User: My target is an OTU domain-containing protein from aphids of the tribe Macrosiphini, possibly just one domain of it, and my binder is a nanobody. Where do they meet?

Target sequence: MPKKSKPLTTPKKLIDVLGDGNCWYRCISLWINGSEEHHELVRLKLYQFFMTDNRVRAYVGDIDSYLDINPLNVIGTWATDVEIFATALMLNTNIYIYSDYHKSWQLFGKNGNYKDGVRVNENCLYMCHINRNHYSVVADVNDK

Starting nanobody: EVQLVESGGGLVQAGGSLRLSCVASGIGANLDFMAWYRQPPGNERDWVATIINDTTFYADSVKGRFTVSRDNAKNTLYLQMNSLEPEDTATYYCWDEEREIWGQGTLVTVSS

The two are predicted to dock like this:
Amino acid sequence: MPKKSKPLTTPKKLIDVLGDGNCWYRCISLWINGSEEHHELVRLKLYQFFMTDNRVRAYVGDIDSYLDINPLNVIGTWATDVEIFATALMLNTNIYIYSDYHKSWQLFGKNGNYKDGVRVNENCLYMCHINRNHYSVVADVNDK
Amino acid sequence: EVQLVESGGGLVQAGGSLRLSCVASGIGANLDFMAWYRQPPGNERDWVATIINDTTFYADSVKGRFTVSRDNAKNTLYLQMNSLEPEDTATYYCWDEEREIWGQGTLVTVSS
């Protein structure tokens, strides 16, 4: 985890995971239990949360139509911004994602808020979004 | 700096219960992202359970039998272990994810 006393600069150290359509859930598994191997548990927990949380329903609207296109309970289905939003709510923590496309940190907030271009470091989850198709864990950031 | 001290381990018969404690002390201590791991004799450290804020995750081998909780006023993380089996015999460690520190461990021995 990047140290709280450092500004949120560019990623320095990444911990990569298997790029098999489960990479978001593998990154979350790595954060919660030190191994990407429990990614199915994370997916199942998020699916259960998705089906029961009123904030997710308010964000998505028609859950059944969403799941027809994005069956998040099916192994290998890529996470979208919707799953990232729901993950932040489920864990009740901010999630910061560095986009190598935007060259900026994006906040998916624990209260359902989103912001691009953030620079605040805090005690939460940090990811890197690589080539717009893969997620890795950010273990440390560069010095100013 | 923060230190973690586990306690509550001991010898118990199969089917019994124990509650482990992990006390966090030092400036900046908090229990927002905490985990329990265990190391069976002669084996590697295995993940047991994690608590992130109000959300808990459990390894399949302990699900339904173990419960993580915390008391922020006492800076203490708990692991309630019920229906203990001999396979639960291990040294149990608490882990602080933010600070990347381990406690010293507490030994749990479950006899048949």

Expert: The site spans the target's helix residues W31, I32, L41, K45, M90 and L91, strand residue L125, and loop residues M1, N33, G34, H38, N92, T93, N123 and C124. Numbering is sequential along each chain, with no antibody scheme. All structures and effects here are computed, and none is confirmed by experiment. Each variant mutates the incumbent, the best nanobody so far.

User: In CDR2, the nanobody's T56 hydrogen-bonds through its backbone to the target's K45. Can I order T to E at position 56 without losing binding?

Expert: Yes, predicted binding holds about steady. E56 keeps the same bond, probably because it needs no particular side chain. The starting design remains the incumbent.

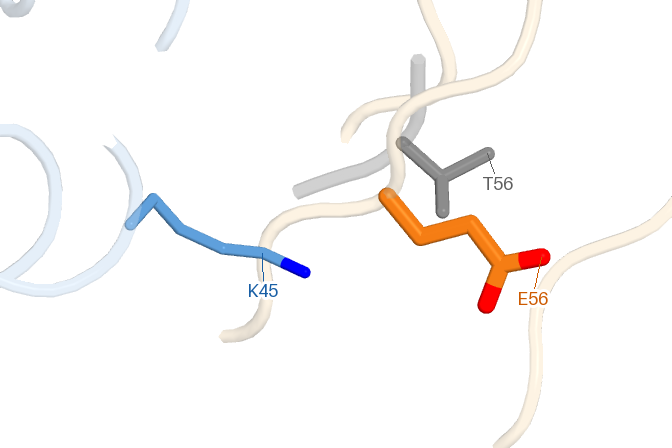
T to E at position 56 near the target's K45, with the old side chain gray, the new one orange and target residues blue. Only one of the repeated predictions is pictured each time, with dashes for its possible hydrogen bonds; the description keeps to bonds found in a majority of the models.

User: Nearby, I52 packs against the target's I32 and L91. Does I to G at position 52 impair binding?

Expert: Yes, predicted binding falls sharply, and the mutation is dropped. No reliable pose emerges. Glycine presumably leaves that hydrophobic patch uncovered and may loosen the loop.

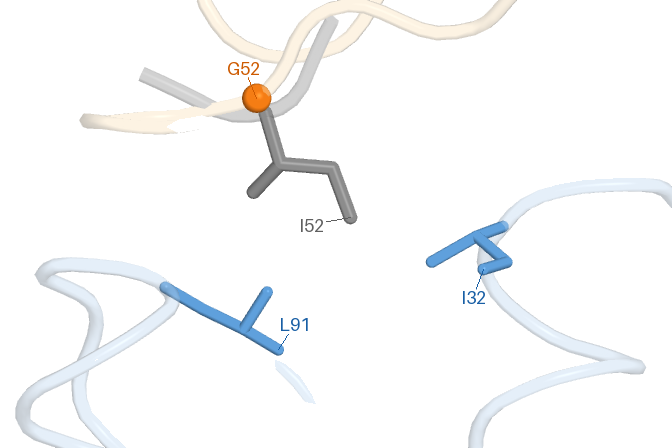
I to G at position 52, laid onto the earlier pose beside target I32 and L91.

User: Would T to M at position 55, Y to F at 58, E to L at 98 and R to N at 99 give me a better binder? T55 hydrogen-bonds to the target's M90 backbone and Y58 grazes its L41. In CDR3, E98 bonds to and packs against target N123, while R99 has no steady contact.

Expert: Yes, a better one is predicted, and it becomes the incumbent. M55 lies against target K45 and M90, F58 still grazes L41, L98 packs on N123, and N99 brushes it. Nonpolar packing may outweigh the lost hydrogen bonds, but no single mutation can be credited.

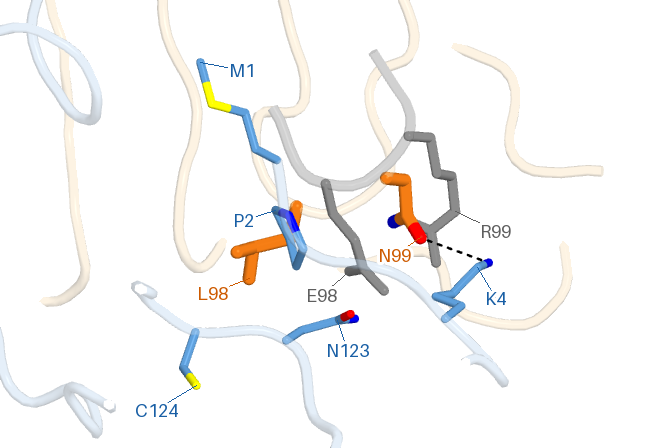
E to L at position 98 and R to N at 99, with target M1, N123 and C124.

User: Can I safely order F to L at position 33, T to A at 50, I to L at 52 and F to I at 57? F33, in CDR1, contacts target I32 and L125. T50 packs on I32 and bonds to its backbone, I52 meets L91, and F57 covers I32, L41, K45 and L91.

Expert: No, predicted binding drops steeply, with no dependable pose, so the incumbent stays. Losing two rings and a hydroxyl plausibly strips too much from the interface.

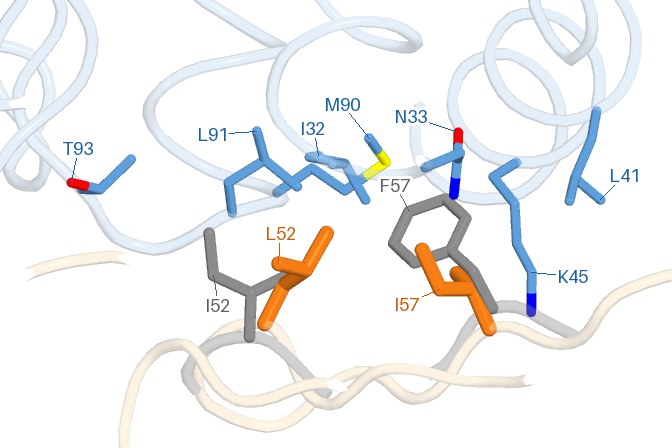
F to I at position 57 and I to L at 52, laid onto the earlier pose near target I32, L41, K45 and L91.

User: Does I to A at position 52, where the isoleucine rests on target L91, impair binding?

Expert: Yes, modelled binding is weaker, and the incumbent stands. A52 hardly reaches L91. The nanobody's F33 picks up target L91 and T93, apparently without making up for the missing bulk.

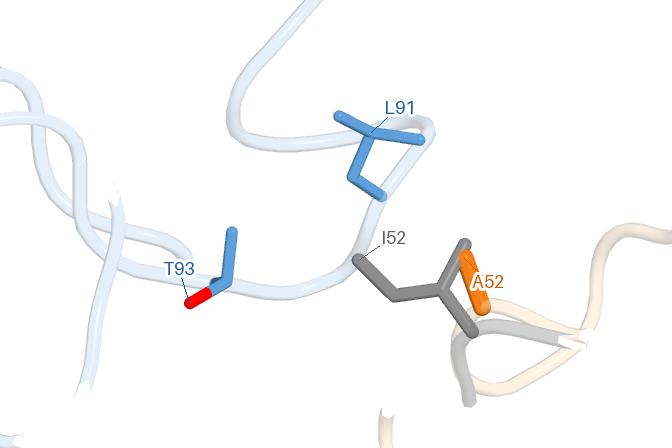
I to A at position 52, with target L91 and T93.

User: Would I to F at position 52, D to E at 54 and T to V at 56 give me a better binder? I52 touches target L91, D54 has no steady partner, and T56 has its backbone bond to K45.

Expert: No, a worse one is predicted, so nothing carries forward. F52 spreads over target I32, L91 and T93, and E54 hydrogen-bonds to N92, but V56 only skims K45. Losing that backbone bond may outweigh the gains.

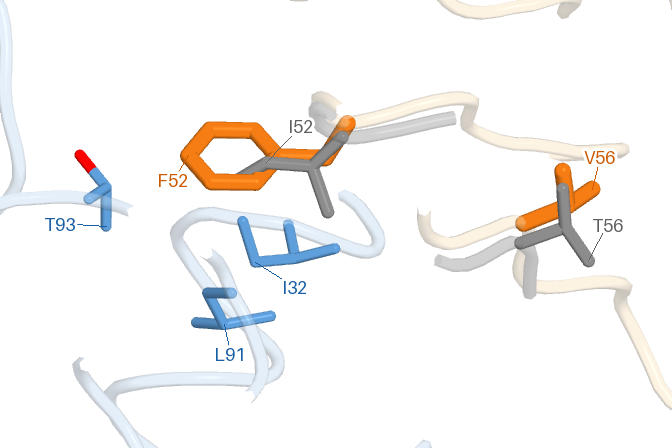
I to F at position 52 and T to V at 56, with target I32, L91 and T93.

User: Can I order I to M at position 52, N to S at 53 and E to V at 97 without losing binding? I52 sits on target L91, N53 packs on N92 and bonds to the L91 and N92 backbones, and E97 grazes W31.

Expert: No, binding is expected to be far weaker, and the incumbent stays. The variant finds no convincing pose. Serine may be too short for asparagine's hydrogen bonds, though the other mutations could contribute.

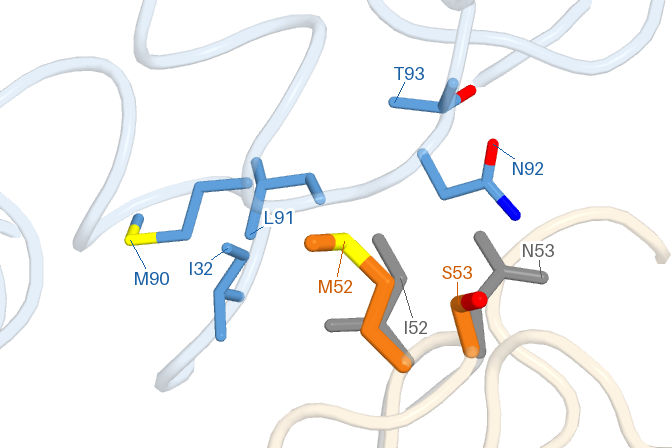
N to S at position 53 and I to M at 52, laid onto the earlier pose near target L91 and N92.

User: Do I to F at position 52, D to E at 54 and E to I at 97 impair binding? Again, I52 meets target L91, D54 lacks a steady contact, and E97 brushes W31.

Expert: No, predicted binding improves greatly, making this the incumbent. F52 covers target I32, L91, T93 and L125, E54 skims N92, and I97 lightly touches W31 and I32. The nanobody's W47 gains target G34 and its F57 gains N33, while its F33 leaves I32.

The ring likely fills the hydrophobic patch more fully. Yet F52 and E54 also appear in the weaker variant with V56, so keeping T56, adding I97, or both seem to matter.

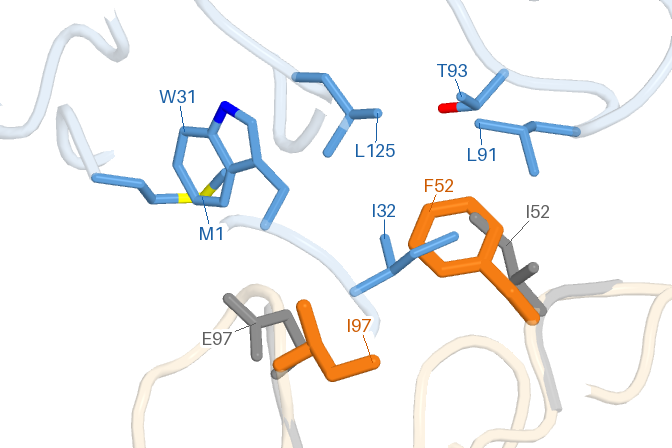
I to F at position 52 and E to I at 97, with target W31, I32, L91, T93 and L125.

User: Would reverting E to D at position 54, F to Y at 58 and L to E at 98 give me a better binder? E54 skims target N92, F58 skims L41, and L98 packs against M1 and N123.

Expert: No, a much worse one is predicted, and it is set aside. The nanobody adopts a different pose: E98 forms a salt bridge with target K13, D54's backbone bonds to N123, and Y58 has no steady contact. Leucine may help hold the previous orientation.

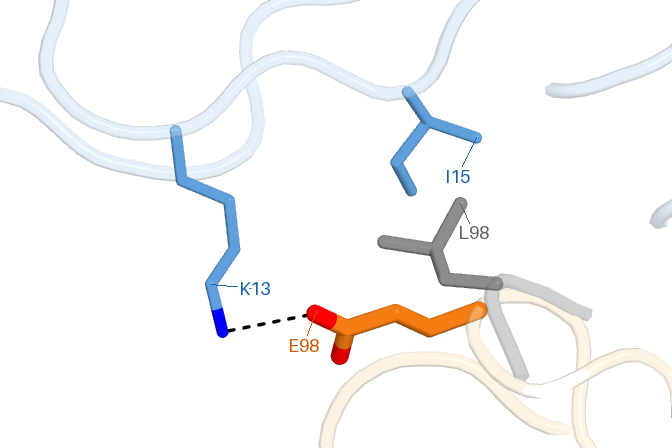
L to E at position 98, with the old binder laid onto the new pose near target K13 and I15.

User: Can I safely order just L to A at position 98, where the leucine contacts target M1 and N123?

Expert: No, predicted binding falls a long way, so L98 stays. A98 keeps M1 but loses N123. The nanobody's framework residues Y37 and W47 also lose target G34, and its F57 loses N33, suggesting that leucine's bulk helps seat the wider interface.

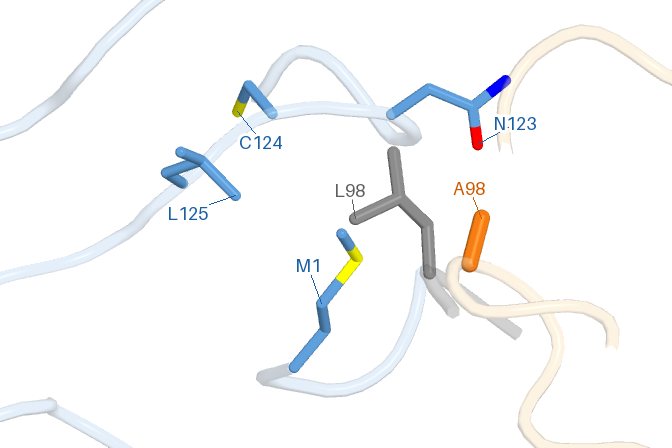
L to A at position 98, with target M1, N123, C124 and L125.

User: The nanobody's F33 now has no steady target contact. Does F to K at position 33 impair binding?

Expert: No, modelled binding improves, and this becomes the incumbent. K33 only brushes target T93, but the nanobody's T50 gains a hydrogen bond to target N33 and its I97 packs against I32. The benefit may be indirect, with a flexible side chain letting its neighbours settle.

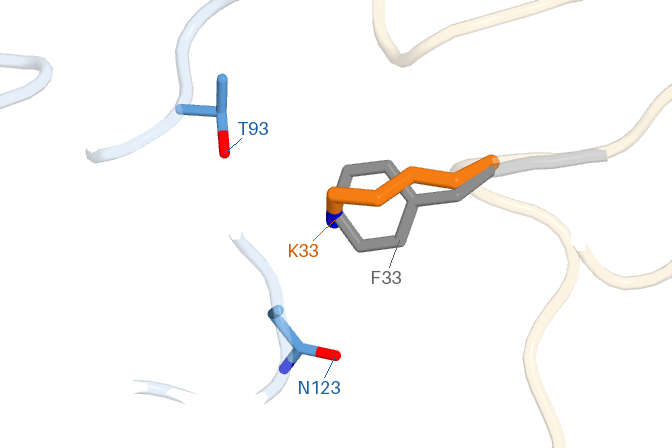
F to K at position 33, with target T93 and N123.

User: Would F to I at position 52, M to T at 55 and L to E at 98 give me a better binder? F52 covers target I32, L91, T93 and L125, M55 lies on K45 and M90, and L98 now meets W31, N123 and C124.

Expert: No, the prediction is far worse, and the incumbent holds. I52 reaches only I32 and L91, while T55 and E98 make just glancing contacts. The nanobody's I97 gains target W31, but thinner packing at all three positions probably dominates.

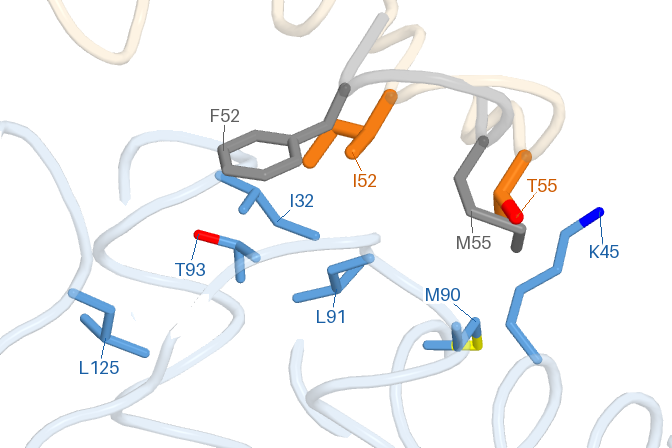
F to I at position 52 and M to T at 55, with target I32, K45, M90, L91, T93 and L125.

User: Can I order F to L at position 52, N to F at 53 and M to I at 55 without losing binding? F52 covers the target's I32 and L91 patch, N53 bonds to the L91 and N92 backbones, and M55 contacts K45 and M90.

Expert: No, expect a large predicted drop, leaving the incumbent in place. L52 keeps only I32, F53 just brushes N92, and I55 skims K45 and M90. Phenylalanine's ring cannot replace asparagine's hydrogen bonds, which likely compounds the lost packing.

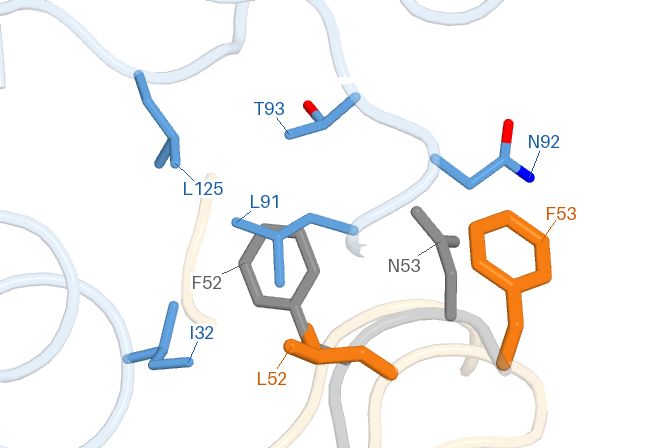
F to L at position 52 and N to F at 53, with target I32, L91 and N92.

User: Do M to T at position 55, F to Y at 58, I to E at 97 and L to E at 98 impair binding? M55 contacts target K45 and M90, F58 grazes L41, I97 meets I32, and L98 meets W31, N123 and C124.

Expert: Yes, severely in the prediction, so none is kept. T55 touches K45 and bonds to M90's backbone, and Y58 still grazes L41. E97 shifts to target M1, while E98 forms a salt bridge with K4 and bonds to N123. These contacts seem a poor trade for nonpolar cover over W31 and I32.

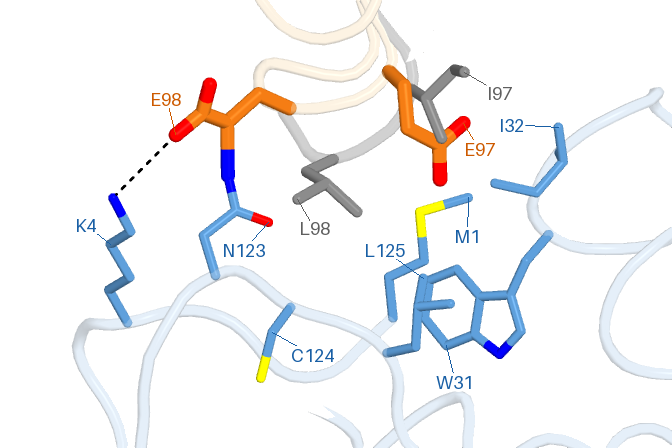
L to E at position 98 and I to E at 97, with target M1, K4, W31, I32 and N123.

User: Would I to L at position 97, where the isoleucine packs against target I32, give me a better binder?

Expert: No, a worse one is predicted, so I97 stays. L97 still meets I32, but the nanobody's T50 loses its bond to target N33, its L98 leaves W31, and its E100 trades packing on M1 for a bond to that backbone. Side-chain shape appears to matter, beyond hydrophobicity.

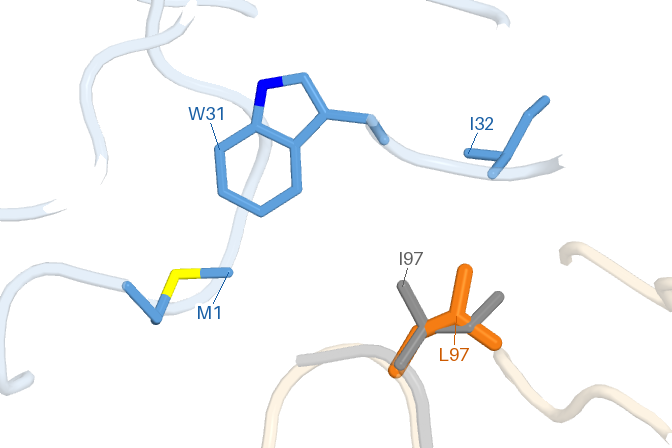
I to L at position 97, with target M1, W31 and I32.

User: Can I safely order F to Y at position 52, N to E at 53, M to F at 55 and T to N at 56? F52 spans target I32, L91, T93 and L125, N53 bonds to the L91 and N92 backbones, M55 meets K45 and M90, and T56's backbone bonds to K45.

Expert: No, computed binding is much weaker, and the incumbent remains. Y52 bonds to T93 but loses L125, F55 keeps both partners, and N56 only skims K45. E53 bonds to N92 but gives up the target backbone bonds, perhaps because its carboxylate cannot donate hydrogen bonds. The blame cannot be pinned on one mutation.

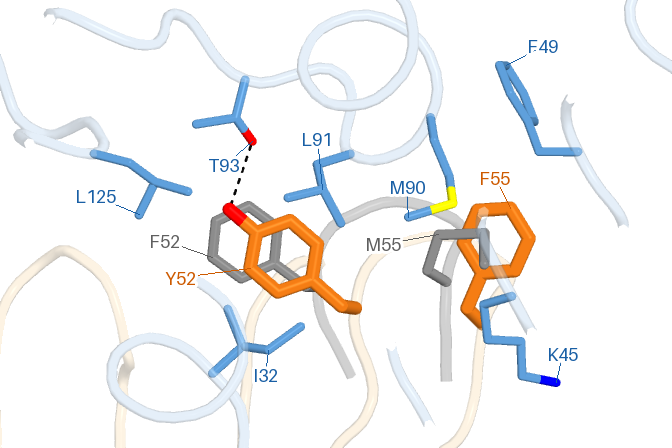
F to Y at position 52 and M to F at 55, with target K45, M90, L91, T93 and L125.

User: Do F to Q at positions 52 and 57, F to I at 58 and L to Y at 98 impair binding? F52 and F57 share target I32 and L91, with F57 also reaching N33, L41 and K45. F58 grazes L41, and L98 contacts W31, N123 and C124.

Expert: Yes, predicted binding falls heavily, with no trustworthy pose, and the variant is dropped. Polar glutamines are probably poor substitutes for two rings on a hydrophobic surface.

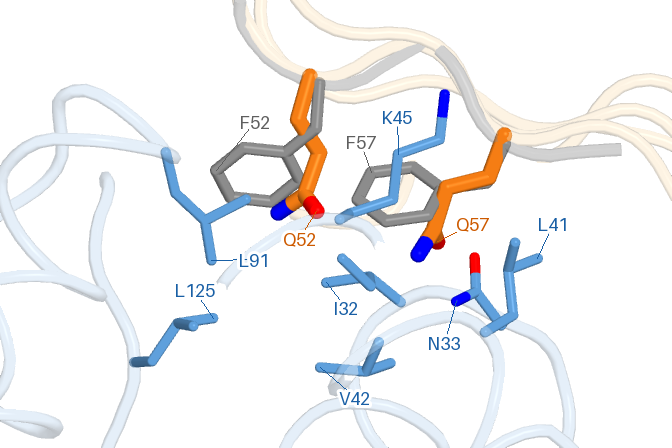
F to Q at positions 57 and 52, laid onto the earlier pose near target I32, L41, K45 and L91.

User: Which design comes out best, and what does this target want?

Expert: The best is the incumbent carrying K33, F52, E54, M55, F58, I97, L98 and N99. Its modelled interface is confident, and its predicted binding far exceeds the start's.

Final nanobody: EVQLVESGGGLVQAGGSLRLSCVASGIGANLDKMAWYRQPPGNERDWVATIFNEMTFFADSVKGRFTVSRDNAKNTLYLQMNSLEPEDTATYYCWDILNEIWGQGTLVTVSS

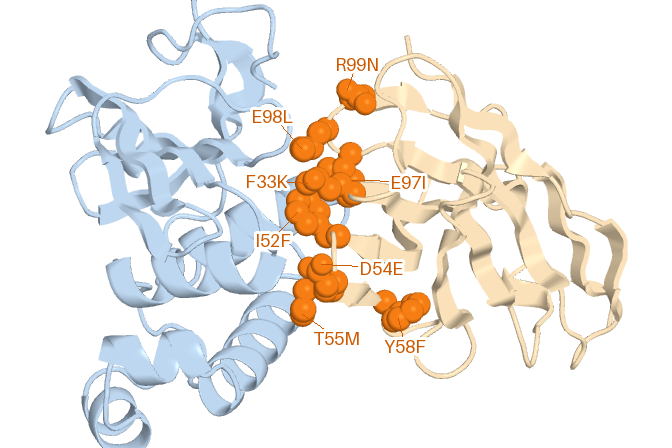
The final complex, target pale blue and binder pale orange, with side chains that differ from the start as orange spheres.

The predictions favor a hydrophobic CDR2 core: F52 and F57 over the target's I32 and L91, and M55 against its K45 and M90. Around it they retain the nanobody's hydrogen bonds from T50 to target I32 and N33, from N53 to the L91 and N92 backbones, and from the backbone at 56 to K45. Much of this evidence comes from combined mutations, and the framework's Y37 and W47, which meet target G34, go untested.

Single mutations give firmer support for bulk at 52, leucine over alanine at 98, isoleucine over leucine at 97 and, once F52 is present, lysine over phenylalanine at 33. The predictions argue against small residues at 52 or 98, and against combinations that remove the ring at 57, replace N53 or return glutamate to 98, even when it finds a salt bridge.